# Minibinder design against a Symploca Uma2 family endonuclease

The target is a Uma2 family endonuclease from an unclassified Symploca.

Target sequence: MEPKVYSPNASPSGSLKIPPRHGREANILADIVKALLDSQNRNYEAFTPITMELPEEQGIEPDYCFYITNWQAVAGQDRIDWRVAPPPDLVLEIDVTSYTAAEDYLAYRVPEVWLFRNKSLKIYQLQQDNYQLRSLSLYFPEIDLSGIIDRVFQQAADQGTGVALRELRRMLSM

Starting binder sequence: PTLAEIAERYREKFREKGAIISLKGDYLEVKLQGRTYRLKIKSPKNLESILKNMFEFVERMVRLSQ

Predicted structure:
Amino acid sequence: MEPKVYSPNASPSGSLKIPPRHGREANILADIVKALLDSQNRNYEAFTPITMELPEEQGIEPDYCFYITNWQAVAGQDRIDWRVAPPPDLVLEIDVTSYTAAEDYLAYRVPEVWLFRNKSLKIYQLQQDNYQLRSLSLYFPEIDLSGIIDRVFQQAADQGTGVALRELRRMLSM
Amino acid sequence: PTLAEIAERYREKFREKGAIISLKGDYLEVKLQGRTYRLKIKSPKNLESILKNMFEFVERMVRLSQ
Repeated sequence: MEPKVYSPNASPSGSLKIPPRHGREANILADIVKALLDSQNRNYEAFTPITMELPEEQGIEPDYCFYITNWQAVAGQDRIDWRVAPPPDLVLEIDVTSYTAAEDYLAYRVPEVWLFRNKSLKIYQLQQDNYQLRSLSLYFPEIDLSGIIDRVFQQAADQGTGVALRELRRMLSM
Repeated sequence: PTLAEIAERYREKFREKGAIISLKGDYLEVKLQGRTYRLKIKSPKNLESILKNMFEFVERMVRLSQ
């Protein structure tokens, strides 16, 4: 159906260098999610990396994932049986060029997949047997995500990531 | 309260959403839309937390299937 091979943070030989921008953007975006969840007093477990595997499917490794509703399924676990484990609530993918990349998560029934490229966020949500582009997040439905992302990334570039994230958390606590 | 008593408080609520819960040894099993989910139970308090969170998940998955 779609191009199968996807490994957004893979380095086949360990000799290729991932651009600093990719790692920095992944961490900043994930930290924004953490700040939002913290402001909502929600528990979560976050992973980078984690290998998701099912029989008859190629294993996949999201850039980041968050267990929000299902955080207890993975808290303190050494192994995950993906056949019976609830999925992550949210997967983040950085620098992905294909809209069909979200479909790789269909077998796991991940509710929401974020594709982030060129500082632009696209939110794909599970709809029966496919993923649909949506304007609002299931987890942050009343938040101007694009506005927050733009502000944090701009301030990180101007004043450093730590300043940007501390300011974000200060604003969210108001 | 016992694990069974806690689970019984939630059984009808889950069933109204098309989900079946059961206790299998030290884990909670939730069947929904042809899938089975298992979560390890660490204590009665932990089970109540799991049930609340799994109900939220069930509601979400039902909504997304529409």

All structures and binding outcomes here are computed predictions, not measurements.

## Helix 2 and the target's proline-rich loops

The first variant changes the binder's phenylalanine 57 to tyrosine and serine 65 to alanine, both in helix 2, and by the model is less likely to bind than the starting design. Phe57 rests on the target's Asn70 and Pro87, while the more polar tyrosine keeps only Pro87. Ala65 retains the backbone hydrogen bond to target Gln128, which needs no particular side chain.

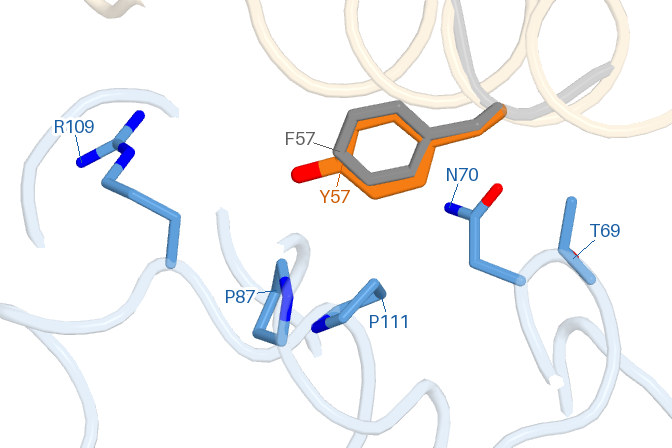
Phenylalanine 57 to tyrosine near target Asn70 and Pro87, with the old side chain gray, the new one orange and target residues blue. In every panel, a dashed line is a polar contact in that particular model; the discussion ignores those that don't recur across predictions.

Mutating tyrosine 37 to methionine in strand 3 and arginine 60 to glutamine in helix 2 lowers the predicted chance of binding. Met37 still lies against target Pro86. Gln60 reaches the target's Leu138 and hydrogen-bonds to Tyr139, but gives up the arginine's salt bridge to Asp89, hydrogen bond to Thr69 and packing on Pro111, possibly a poor trade.

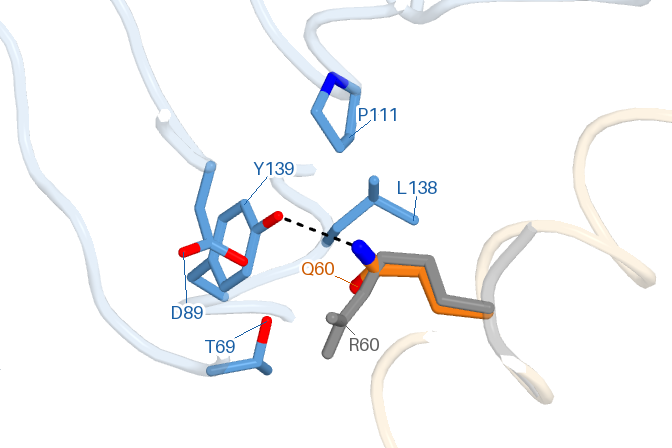
Arginine 60 to glutamine, with target Thr69, Asp89, Pro111, Leu138 and Tyr139.

With phenylalanine 57 to tyrosine and glutamine 66 to lysine, binding is again less likely in the model. The ring keeps both Asn70 and Pro87 of the target, and the terminal lysine keeps the backbone bond to Gln127, so the contacts do not explain the decline.

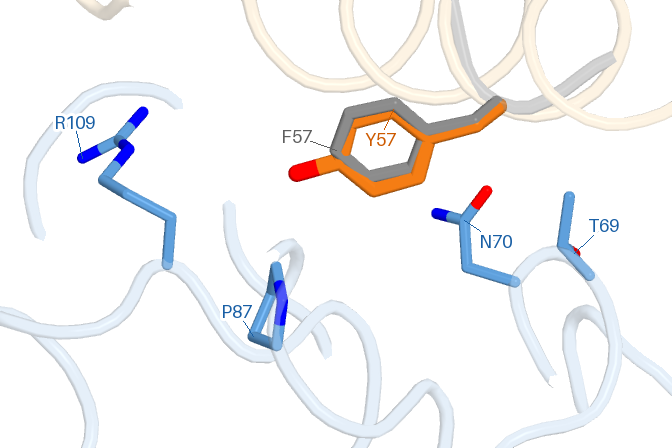
Phenylalanine 57 to tyrosine, with target Thr69, Asn70, Pro87 and Arg109.

Glutamate 56 to arginine plus phenylalanine 57 to isoleucine makes predicted binding far less likely, and the model cannot place the binder reliably. Glu56 forms a salt bridge with target Arg42, which an arginine would probably repel, and isoleucine lacks the flat ring that suits target Pro87. The starting design remains the incumbent.

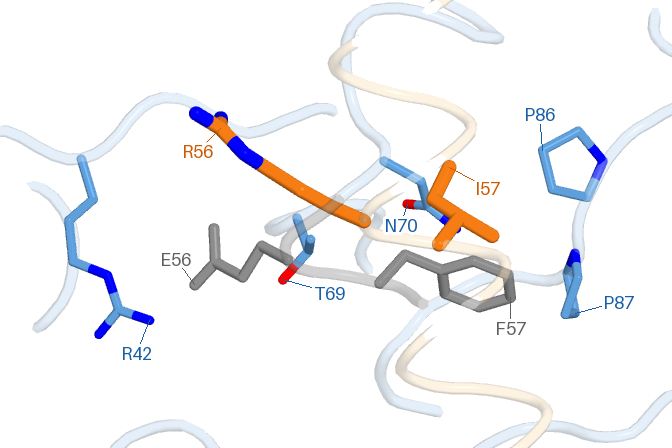
Glutamate 56 to arginine and phenylalanine 57 to isoleucine, with target Arg42, Thr69, Asn70 and Pro87.

## Helix 2 and the surface around target Pro111

A variant with arginine 60 to isoleucine and arginine 63 to phenylalanine is more likely to bind, by the model, and becomes the incumbent. Ile60 keeps the packing on the target's Pro111 and Tyr139, shedding both the Asp89 salt bridge and a like charge near Arg42. Phe63 settles on target Leu138, which Arg63 only grazed. Matching this nonpolar patch appears to outweigh the lost polar bonds, though the two mutations cannot be credited separately.

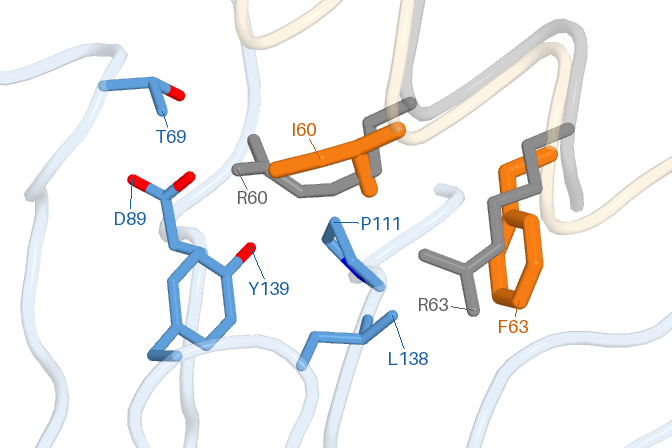
Arginine 60 to isoleucine and arginine 63 to phenylalanine, with target Asp89, Pro111, Leu138 and Tyr139.

The model rates phenylalanine 57 to aspartate with leucine 64 to aspartate far less likely to bind, and finds no dependable arrangement. The original side chains cover the target's Pro87, Pro111 and Leu138, where burying carboxylates would presumably cost their hydration with little in return.

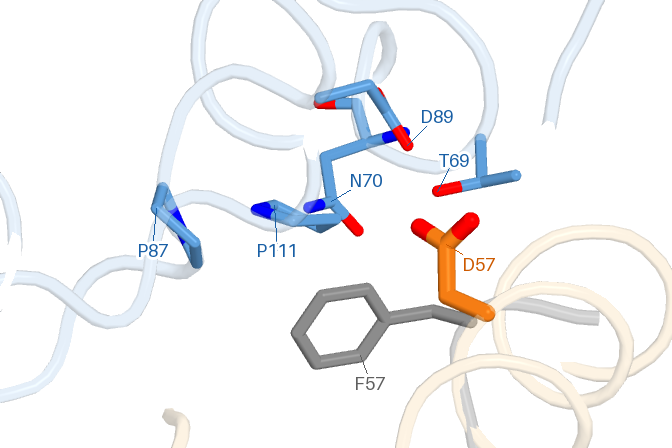
Phenylalanine 57 to aspartate, overlaid on the earlier design's pose, near target Asn70, Pro87, Asp89 and Pro111.

Threonine 36 to valine and phenylalanine 57 to leucine together reduce the modelled likelihood of binding. Either residue at 36, in strand 3, only skims target Arg83 and Val84. Leu57 brushes its neighbours without the ring's packing on target Asn70 and Pro87, suggesting that hydrophobicity alone is not enough.

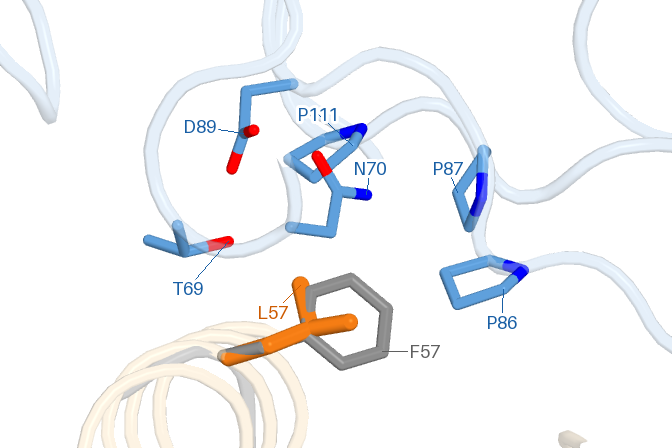
Phenylalanine 57 to leucine, with target Asn70, Pro86, Pro87 and Pro111.

## Strand 3 and helix 2 around target Asn70

Changing leucine 39 to phenylalanine in strand 3 and asparagine 53 to glycine in helix 2 raises the predicted chance of binding, and both are carried forward. Phe39 keeps the target's Ala73 and Pro86 and adds Asn70, which binder Phe57 lets go. Gly53 loses a hydrogen bond to target Gln72, but the backbone of binder Met54 now bonds to Asn70, and binder Tyr37 gains target Ala85. A larger ring beside a smaller helix residue may allow a closer fit.

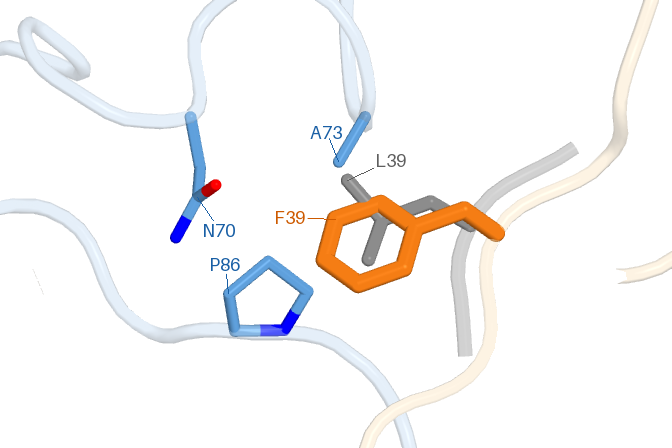
Leucine 39 to phenylalanine, with target Asn70, Ala73 and Pro86.

Methionine 54 to alanine with serine 65 to glycine is far less likely to bind, according to the model. The backbone bonds from these helix positions to target Asn70 and Gln128 disappear, and binder Tyr37 leaves target Ala85 and Pro86. The smaller residues may support the binder's shape less well, loosening even distant contacts.

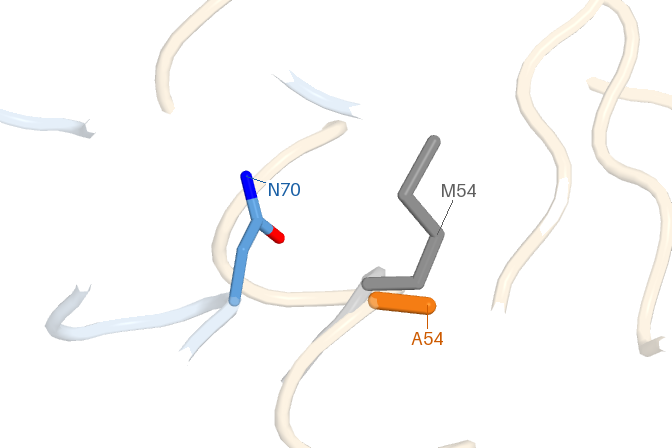
Methionine 54 to alanine, beside target Asn70.

Predicted binding becomes much less likely with glutamate 56 to aspartate and isoleucine 60 to phenylalanine. Asp56 stays on target Thr69 but loses the Arg42 salt bridge, probably because it is shorter. Phe60 adds target Leu138, yet binder Ser49 and Ile50 lose contacts with target Gln72, so the bulkier ring may shift the helix.

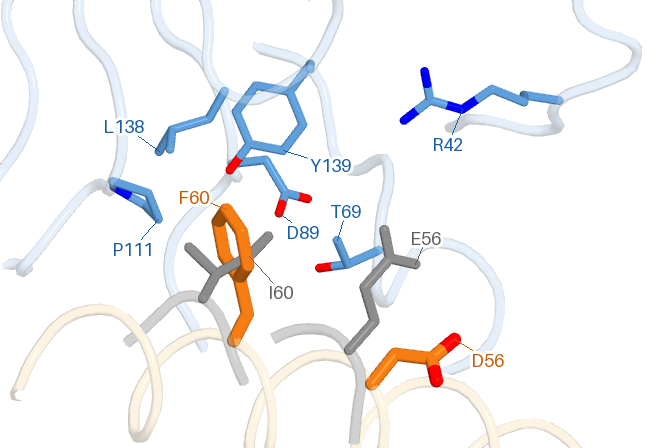
Glutamate 56 to aspartate and isoleucine 60 to phenylalanine, with target Arg42, Thr69, Pro111, Leu138 and Tyr139.

In strand 3, arginine 38 to serine and phenylalanine 39 to tyrosine leave the design less likely to bind in the model. Ser38 preserves the backbone pairing and packing with target Val84. Tyr39 keeps the ring's contacts and hydrogen-bonds to target Asn70, but binder Met54 loses its bond to that residue, so the hydroxyl may merely replace an existing partner.

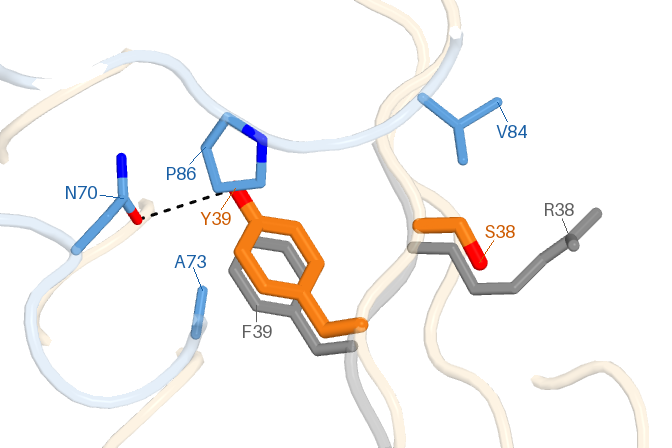
Arginine 38 to serine and phenylalanine 39 to tyrosine, with target Asn70, Ala73, Val84 and Pro86.

## The length of helix 2

For asparagine 46 to arginine with phenylalanine 63 to valine, the model gives a lower chance of binding. Arg46 keeps the hydrogen bond to target Gln72 and also reaches its backbone. Val63 appears too short for target Leu138, and that lost packing may outweigh the new bond.

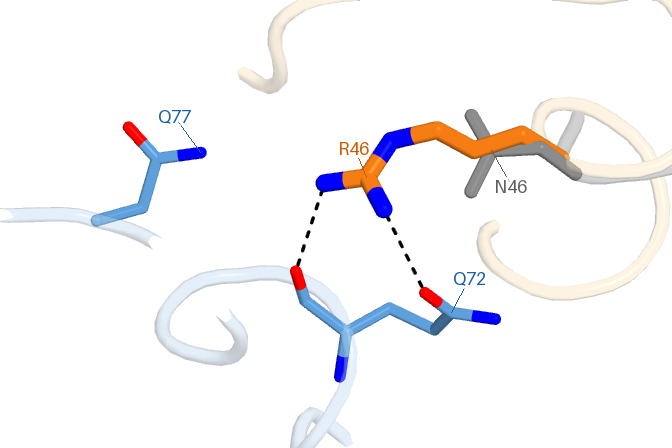
Asparagine 46 to arginine, with target Gln72 and Gln77.

Phenylalanine 57 to tyrosine combined with leucine 64 to methionine is also predicted less likely to bind. Tyr57 holds the target's Pro87 and Pro111, as the incumbent's ring now does, and bonds to the Arg109 backbone. Met64 trades target Pro111 for Gln125, Leu126 and nearby backbone bonds, while binder Phe63 leaves target Leu138. The added contacts may not make up for disturbing the nonpolar patch.

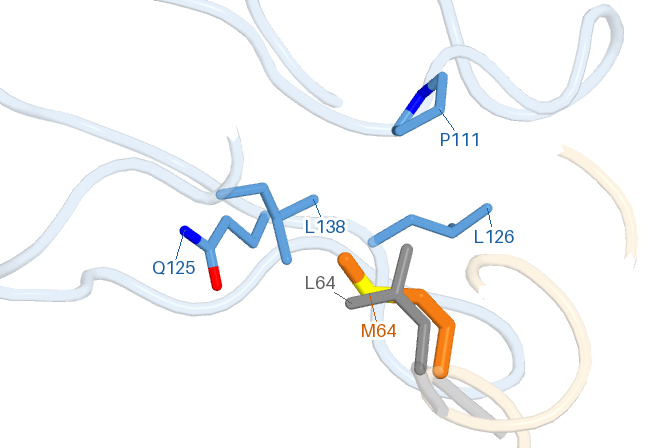
Leucine 64 to methionine, with target Pro111, Gln125, Leu126 and Leu138.

With phenylalanine 57 to histidine and isoleucine 60 to arginine, the computed likelihood of binding falls. Both positions lose target Pro111. The restored arginine again sits near the like charge of target Arg42, this time without an Asp89 salt bridge to offset it.

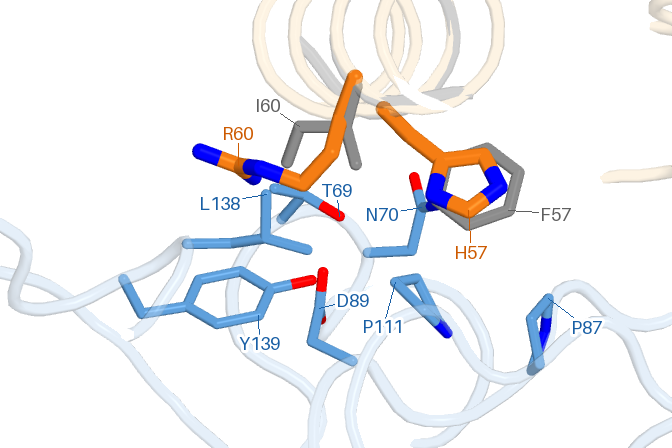
Phenylalanine 57 to histidine and isoleucine 60 to arginine, with target Pro87, Pro111, Leu138 and Tyr139.

Glutamate 56 to serine alongside phenylalanine 57 to leucine is far less likely to bind, by the model. Serine cannot form the salt bridge to target Arg42, and leucine only grazes target Pro87 and Pro111, so two adjacent anchors seem to weaken at once.

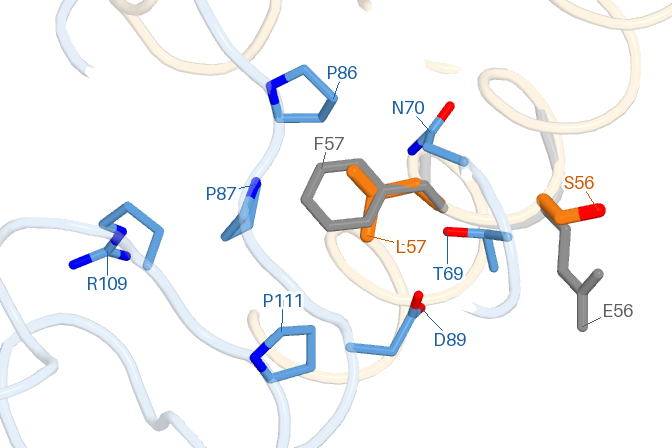
Glutamate 56 to serine and phenylalanine 57 to leucine, with target Thr69, Pro87 and Pro111.

## Where strand 3 and helix 2 meet the target

The model finds binding less likely after phenylalanine 39 to valine and serine 49 to tyrosine. Val39 keeps target Ala73 and Pro86 but falls short of Asn70, which also loses its bond to binder Met54. In helix 2, Tyr49 lies against target Gln72 without the serine's hydrogen bond. Either loss could contribute.

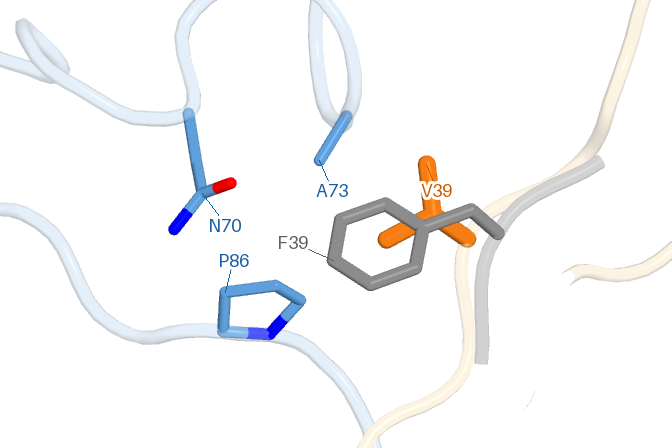
Phenylalanine 39 to valine, with target Asn70, Ala73 and Pro86.

Pairing phenylalanine 57 to aspartate with glutamine 66 to methionine makes modelled binding far less likely and leaves the binder's placement uncertain. Gln66 has no lasting target contact in the incumbent, so the charge introduced against target Pro87 and Pro111 is the likelier cause.

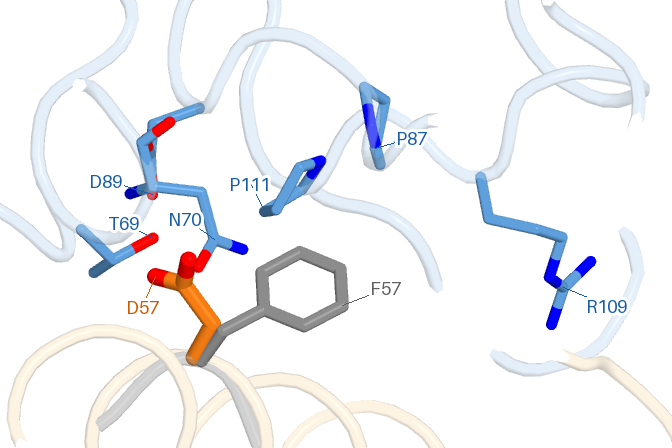
Phenylalanine 57 to aspartate, overlaid on the earlier design's pose, near target Pro87, Asp89 and Pro111.

Arginine 35 to asparagine with glutamate 56 to aspartate is less likely to bind in the prediction. In strand 3, Arg35 lies along target Arg109 and hydrogen-bonds to the Ala107 backbone, and asparagine does neither. Asp56 again misses target Arg42, so length seems to matter at both positions.

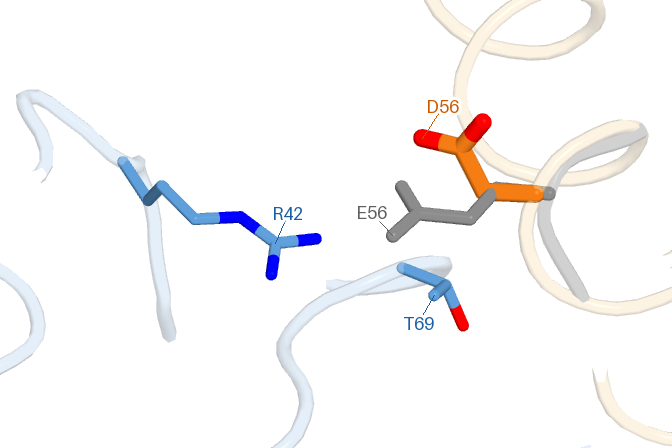
Glutamate 56 to aspartate, with target Arg42 and Thr69.

Phenylalanine 39 to histidine and methionine 61 to phenylalanine sharply cut the predicted chance of binding. His39 exchanges target Asn70 for Gln72, and the bond from binder Met54 to Asn70 goes too. In helix 2, Phe61 keeps target Leu126 and adds Arg109 and Pro111. The polar ring at 39 may fit poorly, or the bulk at 61 may displace the helix.

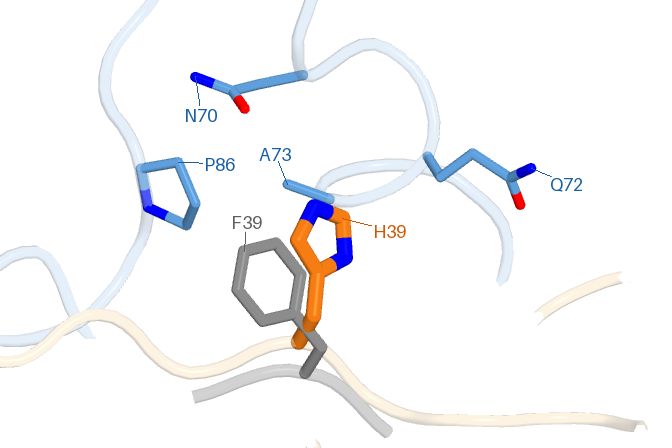
Phenylalanine 39 to histidine, with target Asn70, Gln72, Ala73 and Pro86.

## The whole interface

The best design carries leucine 39 to phenylalanine, asparagine 53 to glycine, arginine 60 to isoleucine and arginine 63 to phenylalanine. By the model it is far more likely to bind than the start, and its interface is predicted with confidence.

Final binder sequence: PTLAEIAERYREKFREKGAIISLKGDYLEVKLQGRTYRFKIKSPKNLESILKGMFEFVEIMVFLSQ

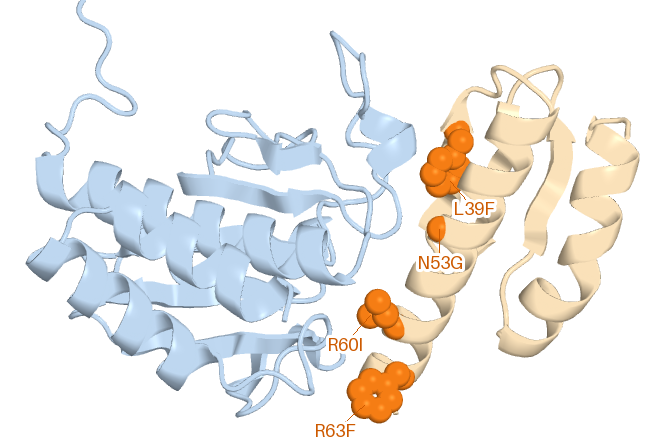
The final complex, with the target pale blue, the binder pale orange and side chains that differ from the start shown as orange spheres.

Mutations come in pairs, so preferences at single positions are inferred. The predictions favor a nonpolar face on the binder's helix 2: phenylalanine at 57 against the target's Pro87 and Pro111, isoleucine at 60 against Pro111 and Tyr139, and Phe63 and Leu64 over Leu138. Beside it, binder position 56 needs an acid long enough to reach target Arg42, as glutamate is.

On strand 3, they favor phenylalanine at 39 across the target's Asn70, Ala73 and Pro86, paired with glycine at 53 in the helix. Binder Tyr37 covers target Ala85 and Pro86, the backbone at 38 pairs with Val84, and the long Arg35 reaches Ala107. Binder Asn46 and Ser49 supply hydrogen bonds to target Gln72, and Met54 and Ser65 make backbone bonds to Asn70 and Gln128.

The predictions argue against charge on the nonpolar face, polar rings or smaller aliphatic residues at 39 and 57, and shrinking 54, 56 or 63. An added hydrogen bond or a bulkier side chain is not favored when existing contacts are lost along with it.